# Shaping a minibinder against ribonuclease VapC

The binder covers a stretch of VapC surface where helices meet loops, offering hydrophobic side chains, exposed backbone and several lysines. The target is ribonuclease VapC from Spirosomataceae bacterium TFI 002, possibly a single domain of it, and the binder is a helical protein of 69 residues. Every structure and binding outcome here is a computational prediction, not a measurement.

Target sequence: MKVRNLVFDSSIWIDALNGVETQEVKLLKHCIENNDPVVIFPIIARELLQGIRQDDLYHKVLKNLKGFPIVTCDIWELEIGAADLFRSLRKKGITIRKPNDCVIAFIAIYHNLILVHNDSDFNLIASGSKLEVHKS

Starting binder: QDSAAKEIFSIFYDGDESDEEQFKKYFERIKNSKVDPEFKALFYSALLQQYAARNPNIKEIFKELYKKQ

A model of the two together, with the target as the first chain:
Amino acid sequence: MKVRNLVFDSSIWIDALNGVETQEVKLLKHCIENNDPVVIFPIIARELLQGIRQDDLYHKVLKNLKGFPIVTCDIWELEIGAADLFRSLRKKGITIRKPNDCVIAFIAIYHNLILVHNDSDFNLIASGSKLEVHKS
Amino acid sequence: QDSAAKEIFSIFYDGDESDEEQFKKYFERIKNSKVDPEFKALFYSALLQQYAARNPNIKEIFKELYKKQ
């Protein structure tokens, strides 16, 4: 199977840490086990860290995240692009409840990455944008 | 939770490794992956940016590793 250019939303990482076995979690584990490169967006890293309640786990995850390739884009391009995406979706009648979703979506669009998620809001964003989402 | 987390993160790297050792391991993962070449370039650039900020020798290590590809 050809390795895809995937990025995993924070919800998938959190589900994996909580022992929840979804198809998306299984895919994450598969990529890790095959030594496929896993990249992280800054905002995904922050959301993941925010979701960890145990201090021991938090520090271990933090140390591991610092070793990952952090993928983002130019600060100015990101701010304009995420705002434009939000505005474009609103004009199409698509109301985005979580502003961070447009940030995540824009970085994925910018780098032509496929977003793995378990949140219907990203399917909604994809319906009105160039965002590619992984379909299980 | 703790058991699942240890399983996931034990795969990535040993926390006792130096910046140089960690960089070389992740470089090899990118090199050996089947992602398209444009994504390898993106991932190498991201990796270099992360590690070169912490250790100036990383740029020279990268040049040597990249030549051998």
């Amino acid at each position: 199977m050809k390795v895809r250019n995937l990025v995993f939303d924070s919800s998938i990482w959190i589900d994996a840490l909580n022992g929840v076995e979804t198809q998306e979690v299984k895919l994450l584990k598969h990529c890790i086990e095959n030594n496929d490169p896993v990249v992280i967006f800054p905002i995904i890293a922050r959301e993941l860290l925010q979701g960890i309640r145990q201090d021991d786990l938090y520090h271990k995850v933090l140390k591991n995240l610092k070793g990952f390739p952090i993928v983002t884009c130019d600060i100015w391009e990101l701010e304009i692009g995420a705002a434009d995406l939000f505005r474009s979706l609103r004009k199409k009648g698509i109301t985005i409840r979580k502003p961070n979703d447009c940030v995540i979506a824009f970085i994925a669009i910018y780098h032509n990455l496929i977003l793995v998620h378990n949140d219907s809001d990203f399917n909604l964003i994809a319906s009105g944008s160039k965002l590619e989402v992984h379909k299980s | 939770q703790d058991s699942a987390a240890k399983e996931i993160f034990s795969i990535f790297y040993d926390g006792d490794e130096s910046d140089e050792e960690q960089f070389k391991k992740y470089f090899e993962r990118i090199k050996n992956s089947k992602v398209d070449p444009e994504f390898k370039a993106l991932f190498y650039s991201a990796l270099l940016q992360q590690y070169a900020a912490r250790n100036p020798n990383i740029k020279e290590i990268f040049k040597e590793l990249y030549k051998k590809q």

Each mutant is made from, and compared with, the template, meaning the best design so far. Residues belong to the binder unless marked as the target's.

## Where the binder's helices meet the target

Q: What does R29Y, in helix 2, do?

A: Predicted affinity is lower. Arginine rests against target N35, while tyrosine also covers target D36 and P37 and hydrogen-bonds to the D36 backbone. However, Y26 and Y51 lose their backbone hydrogen bonds to target V38 and G67. The ring may make its local gains at the expense of the wider fit.

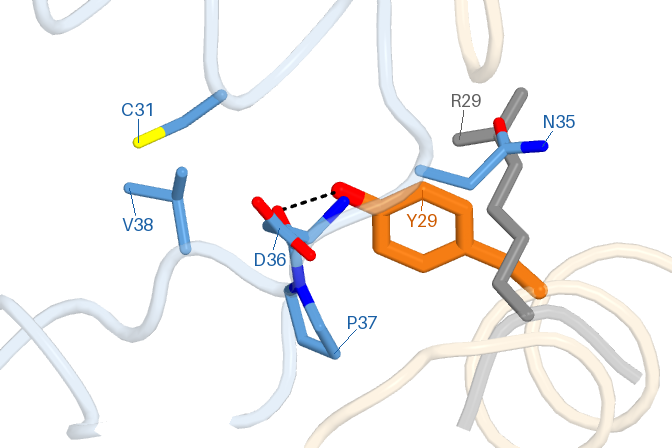
R29Y beside target N35, D36 and P37, with the old side chain gray, the new one orange and target residues blue. Here and below, any dashes link polar atoms that lie close in one sampled model; the text counts only contacts that most of the models share.

Q: How does a mutant with F12R in helix 1 and L47I in helix 3 fare?

A: The pair is predicted to impair binding. The new residues still touch target F68 and P69, respectively, but R54 loses its hydrogen bond to the target K66 backbone. Charged arginine may suit F68 less well than phenylalanine does, although either edit could be responsible.

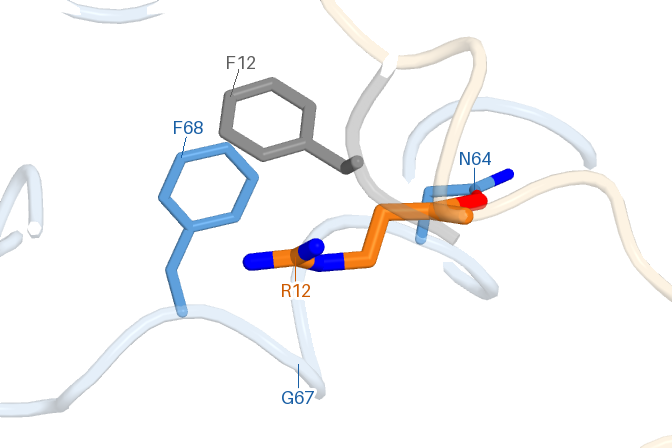
F12R near target N64, G67 and F68, with the old binder laid onto the new pose.

Q: What follows from L42I in helix 3?

A: The modelled interaction gets weaker. Both isomers lie against target V71 and H111. Elsewhere, a salt bridge from D36 to target K2 disappears and R29 gains a hydrogen bond. The contacts give no clear explanation, though isoleucine's branch near the backbone may fit less comfortably.

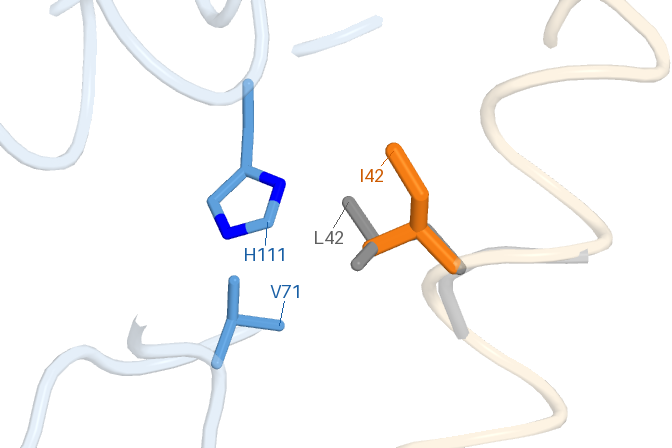
L42I beside target V71 and H111.

Q: What about I8A in helix 1 with Y13D in the following loop?

A: Together they are predicted to weaken binding. I8 nestles against target W13, A16 and I32, whereas alanine only grazes A16. Aspartate gives up tyrosine's packing on target K63 and N64, making a hydrogen bond to N64 through its backbone. Lost packing at either site could account for the result.

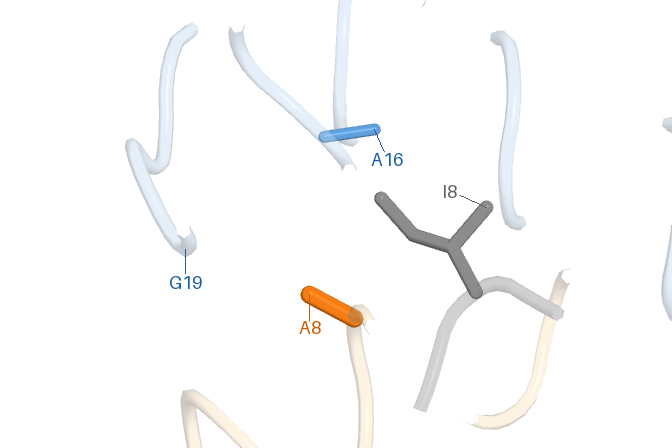
I8A near target A16 and G19, with the old binder laid onto the new pose.

Q: How do L42F and L47F, both in helix 3, affect the complex?

A: They are predicted to be damaging. The leucines cover target V71, H111 and P69, but the mutant cannot be placed reliably. Crowding by the larger rings is possible, with no dependable contacts to confirm it.

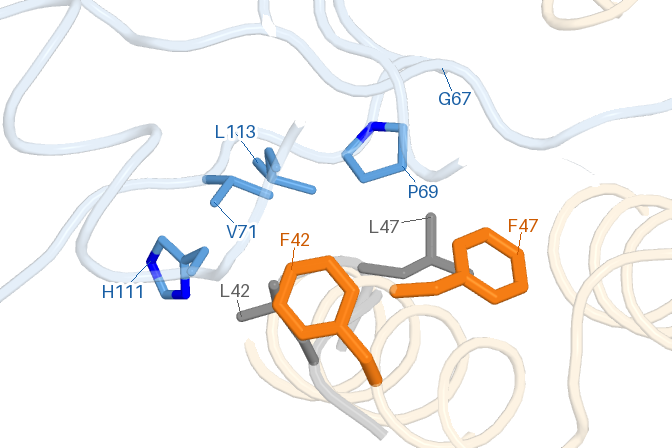
L42F and L47F with target G67, P69, V71, H111 and L113.

## Helices 1 and 3

Q: What happens with K6D in helix 1 and Y51H in helix 3?

A: Predicted affinity is higher, and this mutant becomes the template. K6 only brushes the like-charged target K60, whereas aspartate forms a salt bridge with it. Histidine keeps tyrosine's packing and backbone hydrogen bond at target G67, while Q50 and R54 settle against target K66. Charge pairing is a plausible benefit, but the edits are not tested separately.

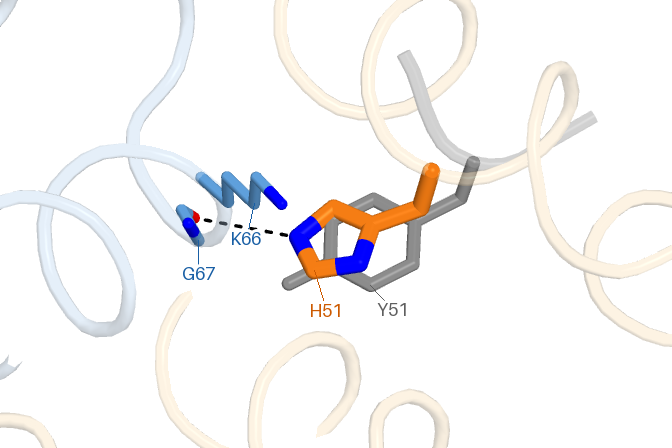
Y51H beside target K66 and G67.

Q: What is the effect of Y13F in the loop with F39Q in helix 3?

A: The pair is predicted to be tolerated, with about the same affinity, and the template stays. F13 adds target F68 to tyrosine's contacts with target N64 and G67. Q39 keeps target N5 but exchanges packing on target N112 and L113 for a hydrogen bond to the N112 backbone. A gain and a loss may cancel.

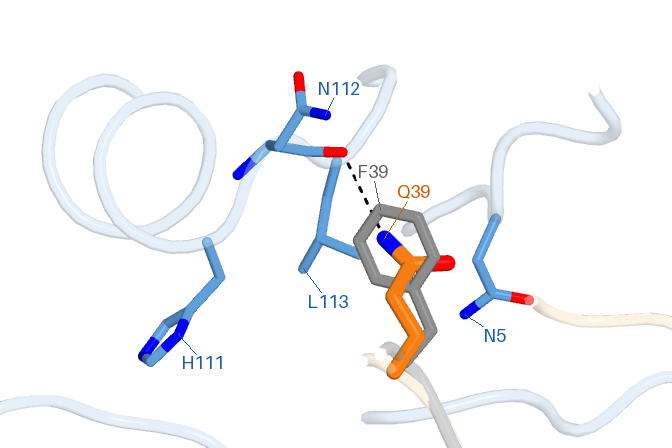
F39Q among target N5, H111, N112 and L113.

Q: How does F9V in helix 1 combine with L42F?

A: The modelled interaction gets much weaker, and no trustworthy pose emerges. In the template, F9 sits among target W13, V61, N64 and F68, a space valine is probably too small to fill. Yet L42F, facing target V71 and H111, also appears in the earlier mutant that could not be placed.

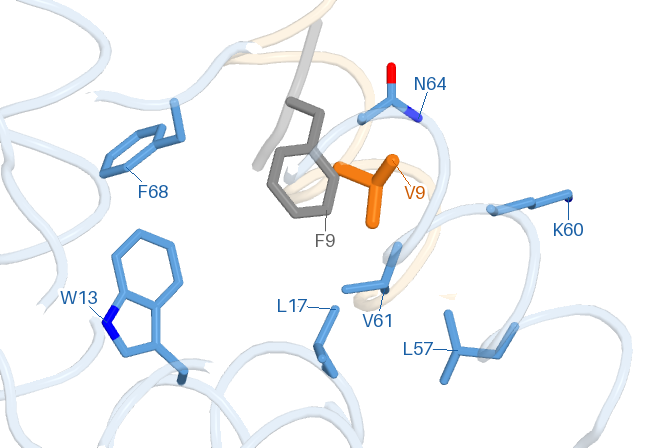
F9V with target W13, L17, V61, N64 and F68.

Q: What comes of adding hydroxyls to helix 1 with F9Y and F12Y?

A: Predicted affinity is far lower. Y9 retains target V61 and N64 but loses target W13 and F68. Y12 stays on F68 and hydrogen-bonds to the target V38 backbone, but leaves target I32. This largely hydrophobic patch seems to accommodate one or both hydroxyls poorly.

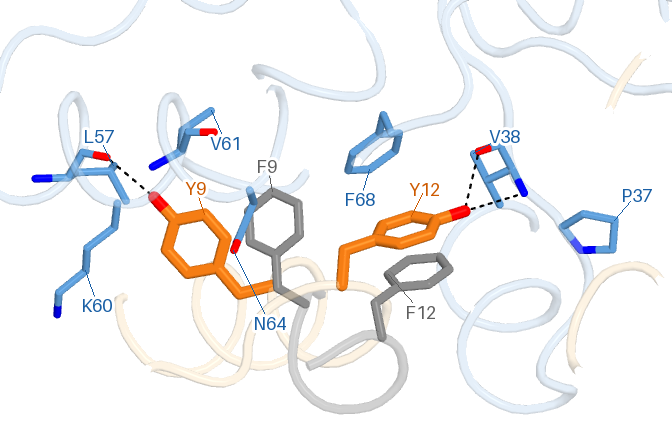
F9Y and F12Y near target V38, V61, N64 and F68.

## Helices 2 and 3 and the target's loops

Q: What do R29E and L47I do together?

A: They are predicted to impair binding severely, leaving the pose uncertain. In this template, R29 hydrogen-bonds to target N35 and the target I32 backbone. Glutamate cannot donate such bonds and would bring negative charge near target D36. The edit at L47, over target P69, may contribute too.

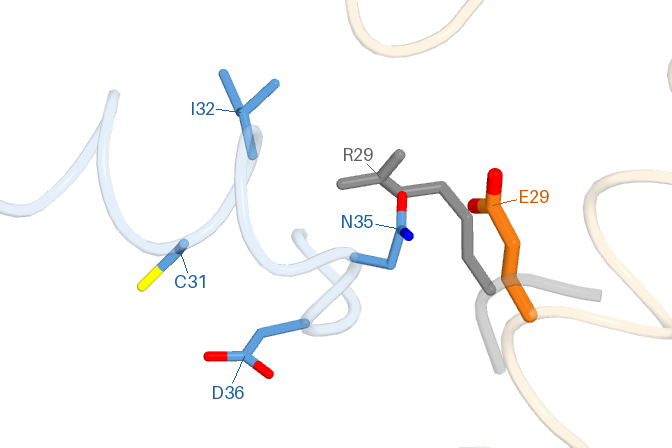
R29E with target C31, I32, N35 and D36.

Q: How does Y13F fare alongside Q50N in helix 3?

A: This combination is predicted to strengthen binding, and both edits enter the template. F13 again reaches target F68. The shorter N50 stops packing on target K66 but keeps its hydrogen bond to that backbone, adds one to the F68 backbone and stays against target I70. Both edits plausibly improve the fit to this loop, in unknown shares.

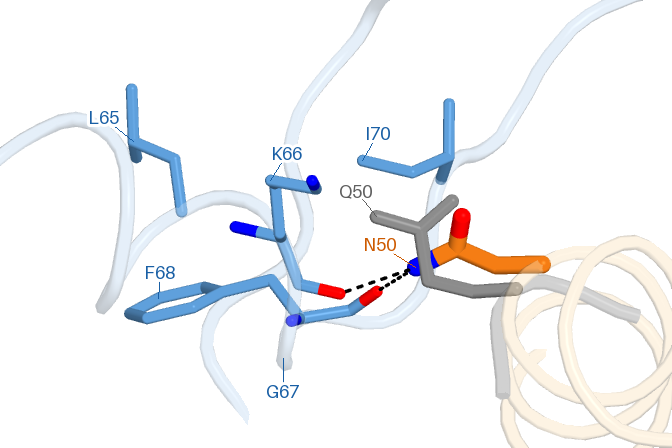
Q50N beside target K66, G67, F68 and I70.

Q: What results from Q22S in helix 2 with F39Y?

A: Predicted affinity is lower. Q22 hydrogen-bonds to the target K63 backbone and lies against target G67, which the short serine scarcely reaches. Y39 preserves the ring's packing and adds hydrogen bonds to target N5 and the target N112 backbone. These apparently do not offset the losses, which include F9's contact with target W13.

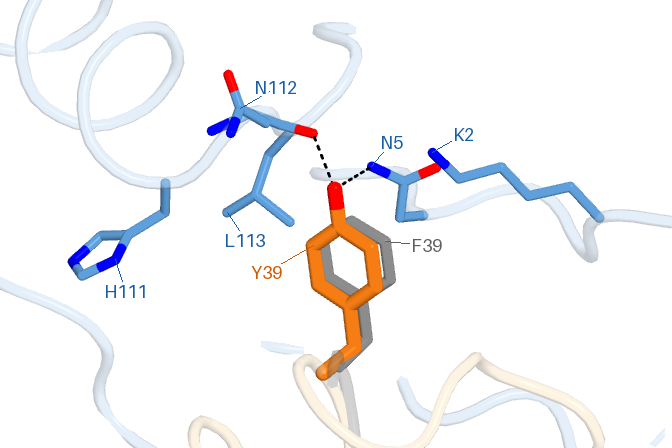
F39Y among target N5, H111, N112 and L113.

Q: What does R54F, in helix 3, change?

A: It is predicted to weaken binding. Despite their like charges, R54 lies along target K66 and hydrogen-bonds to its backbone. Phenylalanine makes no lasting contact, and Q22 also loses its hold on the target. Arginine's reach and hydrogen bonding seem to outweigh the repulsion.

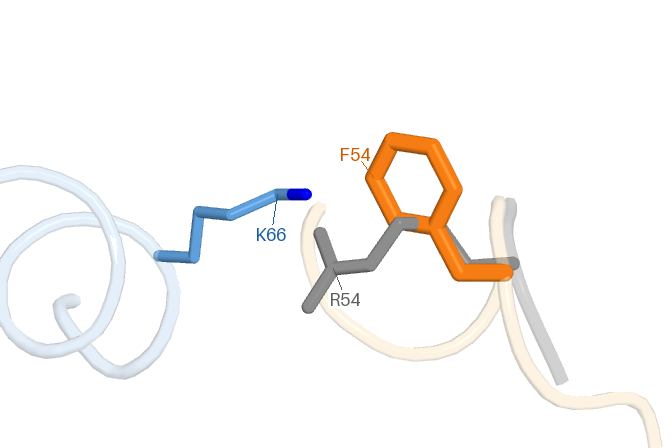
R54F near target K66.

## Around helix 1

Q: How does the binder respond to G15D, in the loop after helix 1, with K31A in helix 2?

A: The pair is predicted to be advantageous and is carried forward. D15 keeps glycine's backbone hydrogen bond to target K63 and adds a salt bridge to target K60. Position 31 has no persistent target contact before or after. The bridge is the visible candidate, though alanine could help by stabilizing its helix.

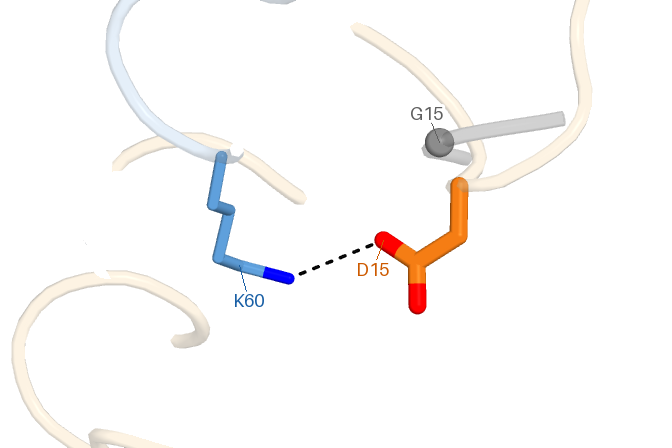
G15D beside target K60.

Q: What happens when D6Y accompanies F39R?

A: The modelled interaction gets weaker. Y6 touches target K60 but cannot form aspartate's salt bridge. R39 hydrogen-bonds to target N5 and the backbones of target H111 and N112, while of the ring's packing only target L113 remains. Lost charge pairing, lost packing or both may be to blame.

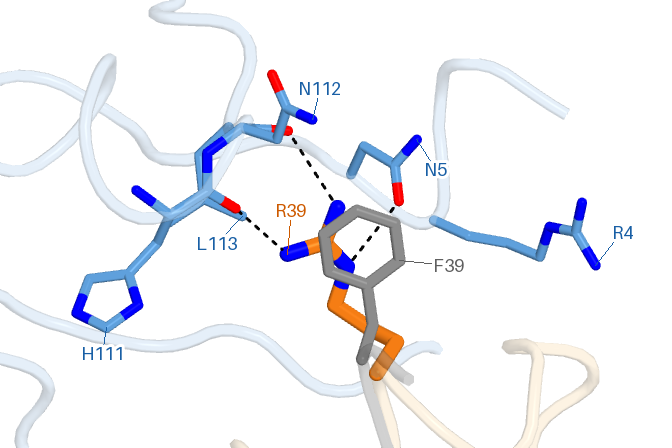
F39R among target N5, H111, N112 and L113.

Q: What does I11E do in helix 1?

A: It is predicted to improve binding, giving a new template. Glutamate rests against target I32 just as isoleucine does, while D15 loses its salt bridge to target K60. The contacts do not explain the gain. Position 11 may be exposed enough for a carboxylate to stay in water.

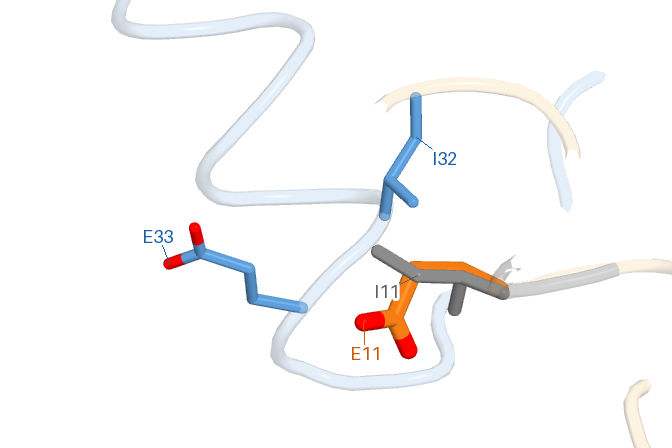
I11E near target I32 and E33.

Q: What about F9Q with I30L in helix 2?

A: Predicted affinity is much lower. Q9 leaves the pocket of target W13, V61, N64 and F68 and hydrogen-bonds to the backbones of target A16 and L17. L30 packs more closely on target P37 than isoleucine does. A4 changes partners and D6 loses its salt bridge, suggesting that helix 1 slips without its aromatic anchor, though I30L may play a part.

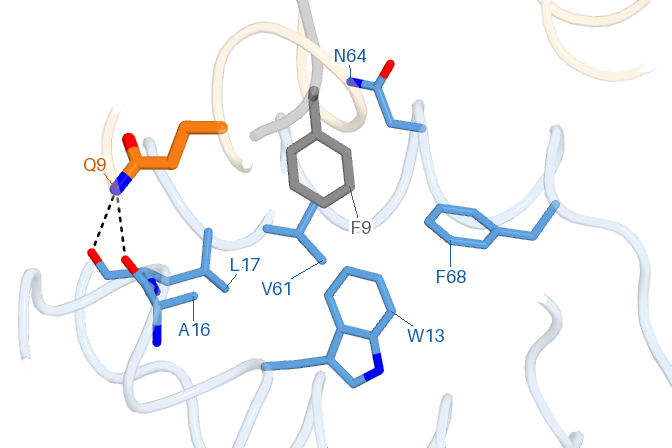
F9Q with target W13, A16, L17, V61, N64 and F68.

## Helix 3 and the loop around target P69

Q: How does I30L fare with L47E?

A: The pair is predicted to be highly damaging, and the binder's placement becomes unreliable. In the template, L47 covers target P69, which I30 only skims. Burying a carboxylate against that nonpolar ring is probably costly, but I30L is not ruled out.

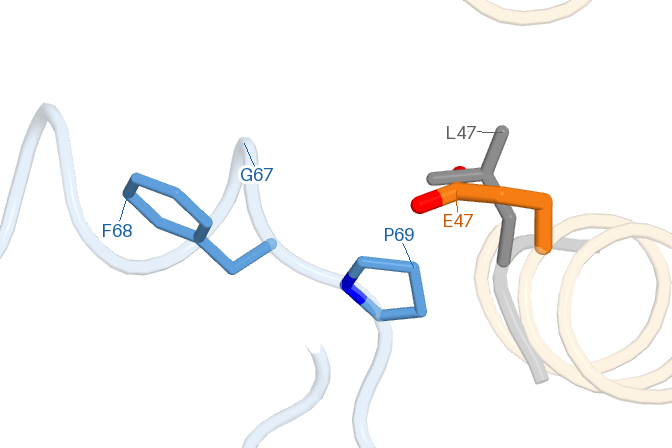
L47E with target G67, F68 and P69.

Q: What follows from L47M with R54Y?

A: The modelled interaction gets far weaker. Methionine keeps leucine's contact with target P69, but Y54 hardly meets target K66 and loses arginine's backbone hydrogen bond. N50 also loses its bond to K66, and A46 parts from target I70 and V71. Helix 3 appears to loosen, consistent with R54F, although methionine may add to the cost.

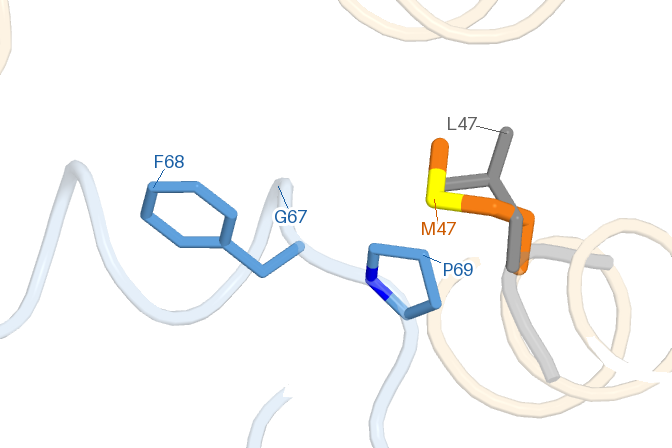
L47M beside target G67, F68 and P69.

## What this target wants

The best design overall is the I11E mutant, carrying K6D, I11E, Y13F, G15D, K31A, Q50N and Y51H. Its interface is modelled with confidence, and its predicted affinity is far higher than the starting binder's.

Final binder: QDSAADEIFSEFFDDDESDEEQFKKYFERIANSKVDPEFKALFYSALLQNHAARNPNIKEIFKELYKKQ

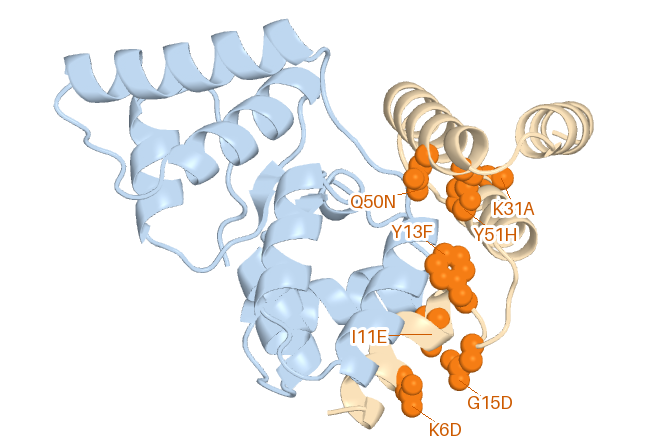
The final complex, with the target pale blue, the binder pale orange and side chains that differ from the start as orange spheres.

The predictions favor a hydrophobic centre. I8 covers target A16 and L17, while phenylalanines at 9, 12 and 13 gather around target F68. On helix 3, they favor leucines at 42 and 47, against target V71, H111 and P69. F39 covers target L113, although a mutant with glutamine there is tolerated. Most of these preferences come from paired edits and are tentative.

Around that centre, the predictions favor side chains that hydrogen-bond to exposed target backbone: R29 at target I32 and D36, and N50, H51 and R54 along target K66 to F68. They also favor acidic residues in and after helix 1, with D6 facing target K60, though the benefit of E11 is unexplained and D15's bridge does not persist.

They argue against shrinking the central side chains or making them more polar, replacing either leucine even with an isomer, and swapping R29 or R54 for an aromatic ring. Extra hydrogen bonds are not expected to help when they cost the surrounding fit.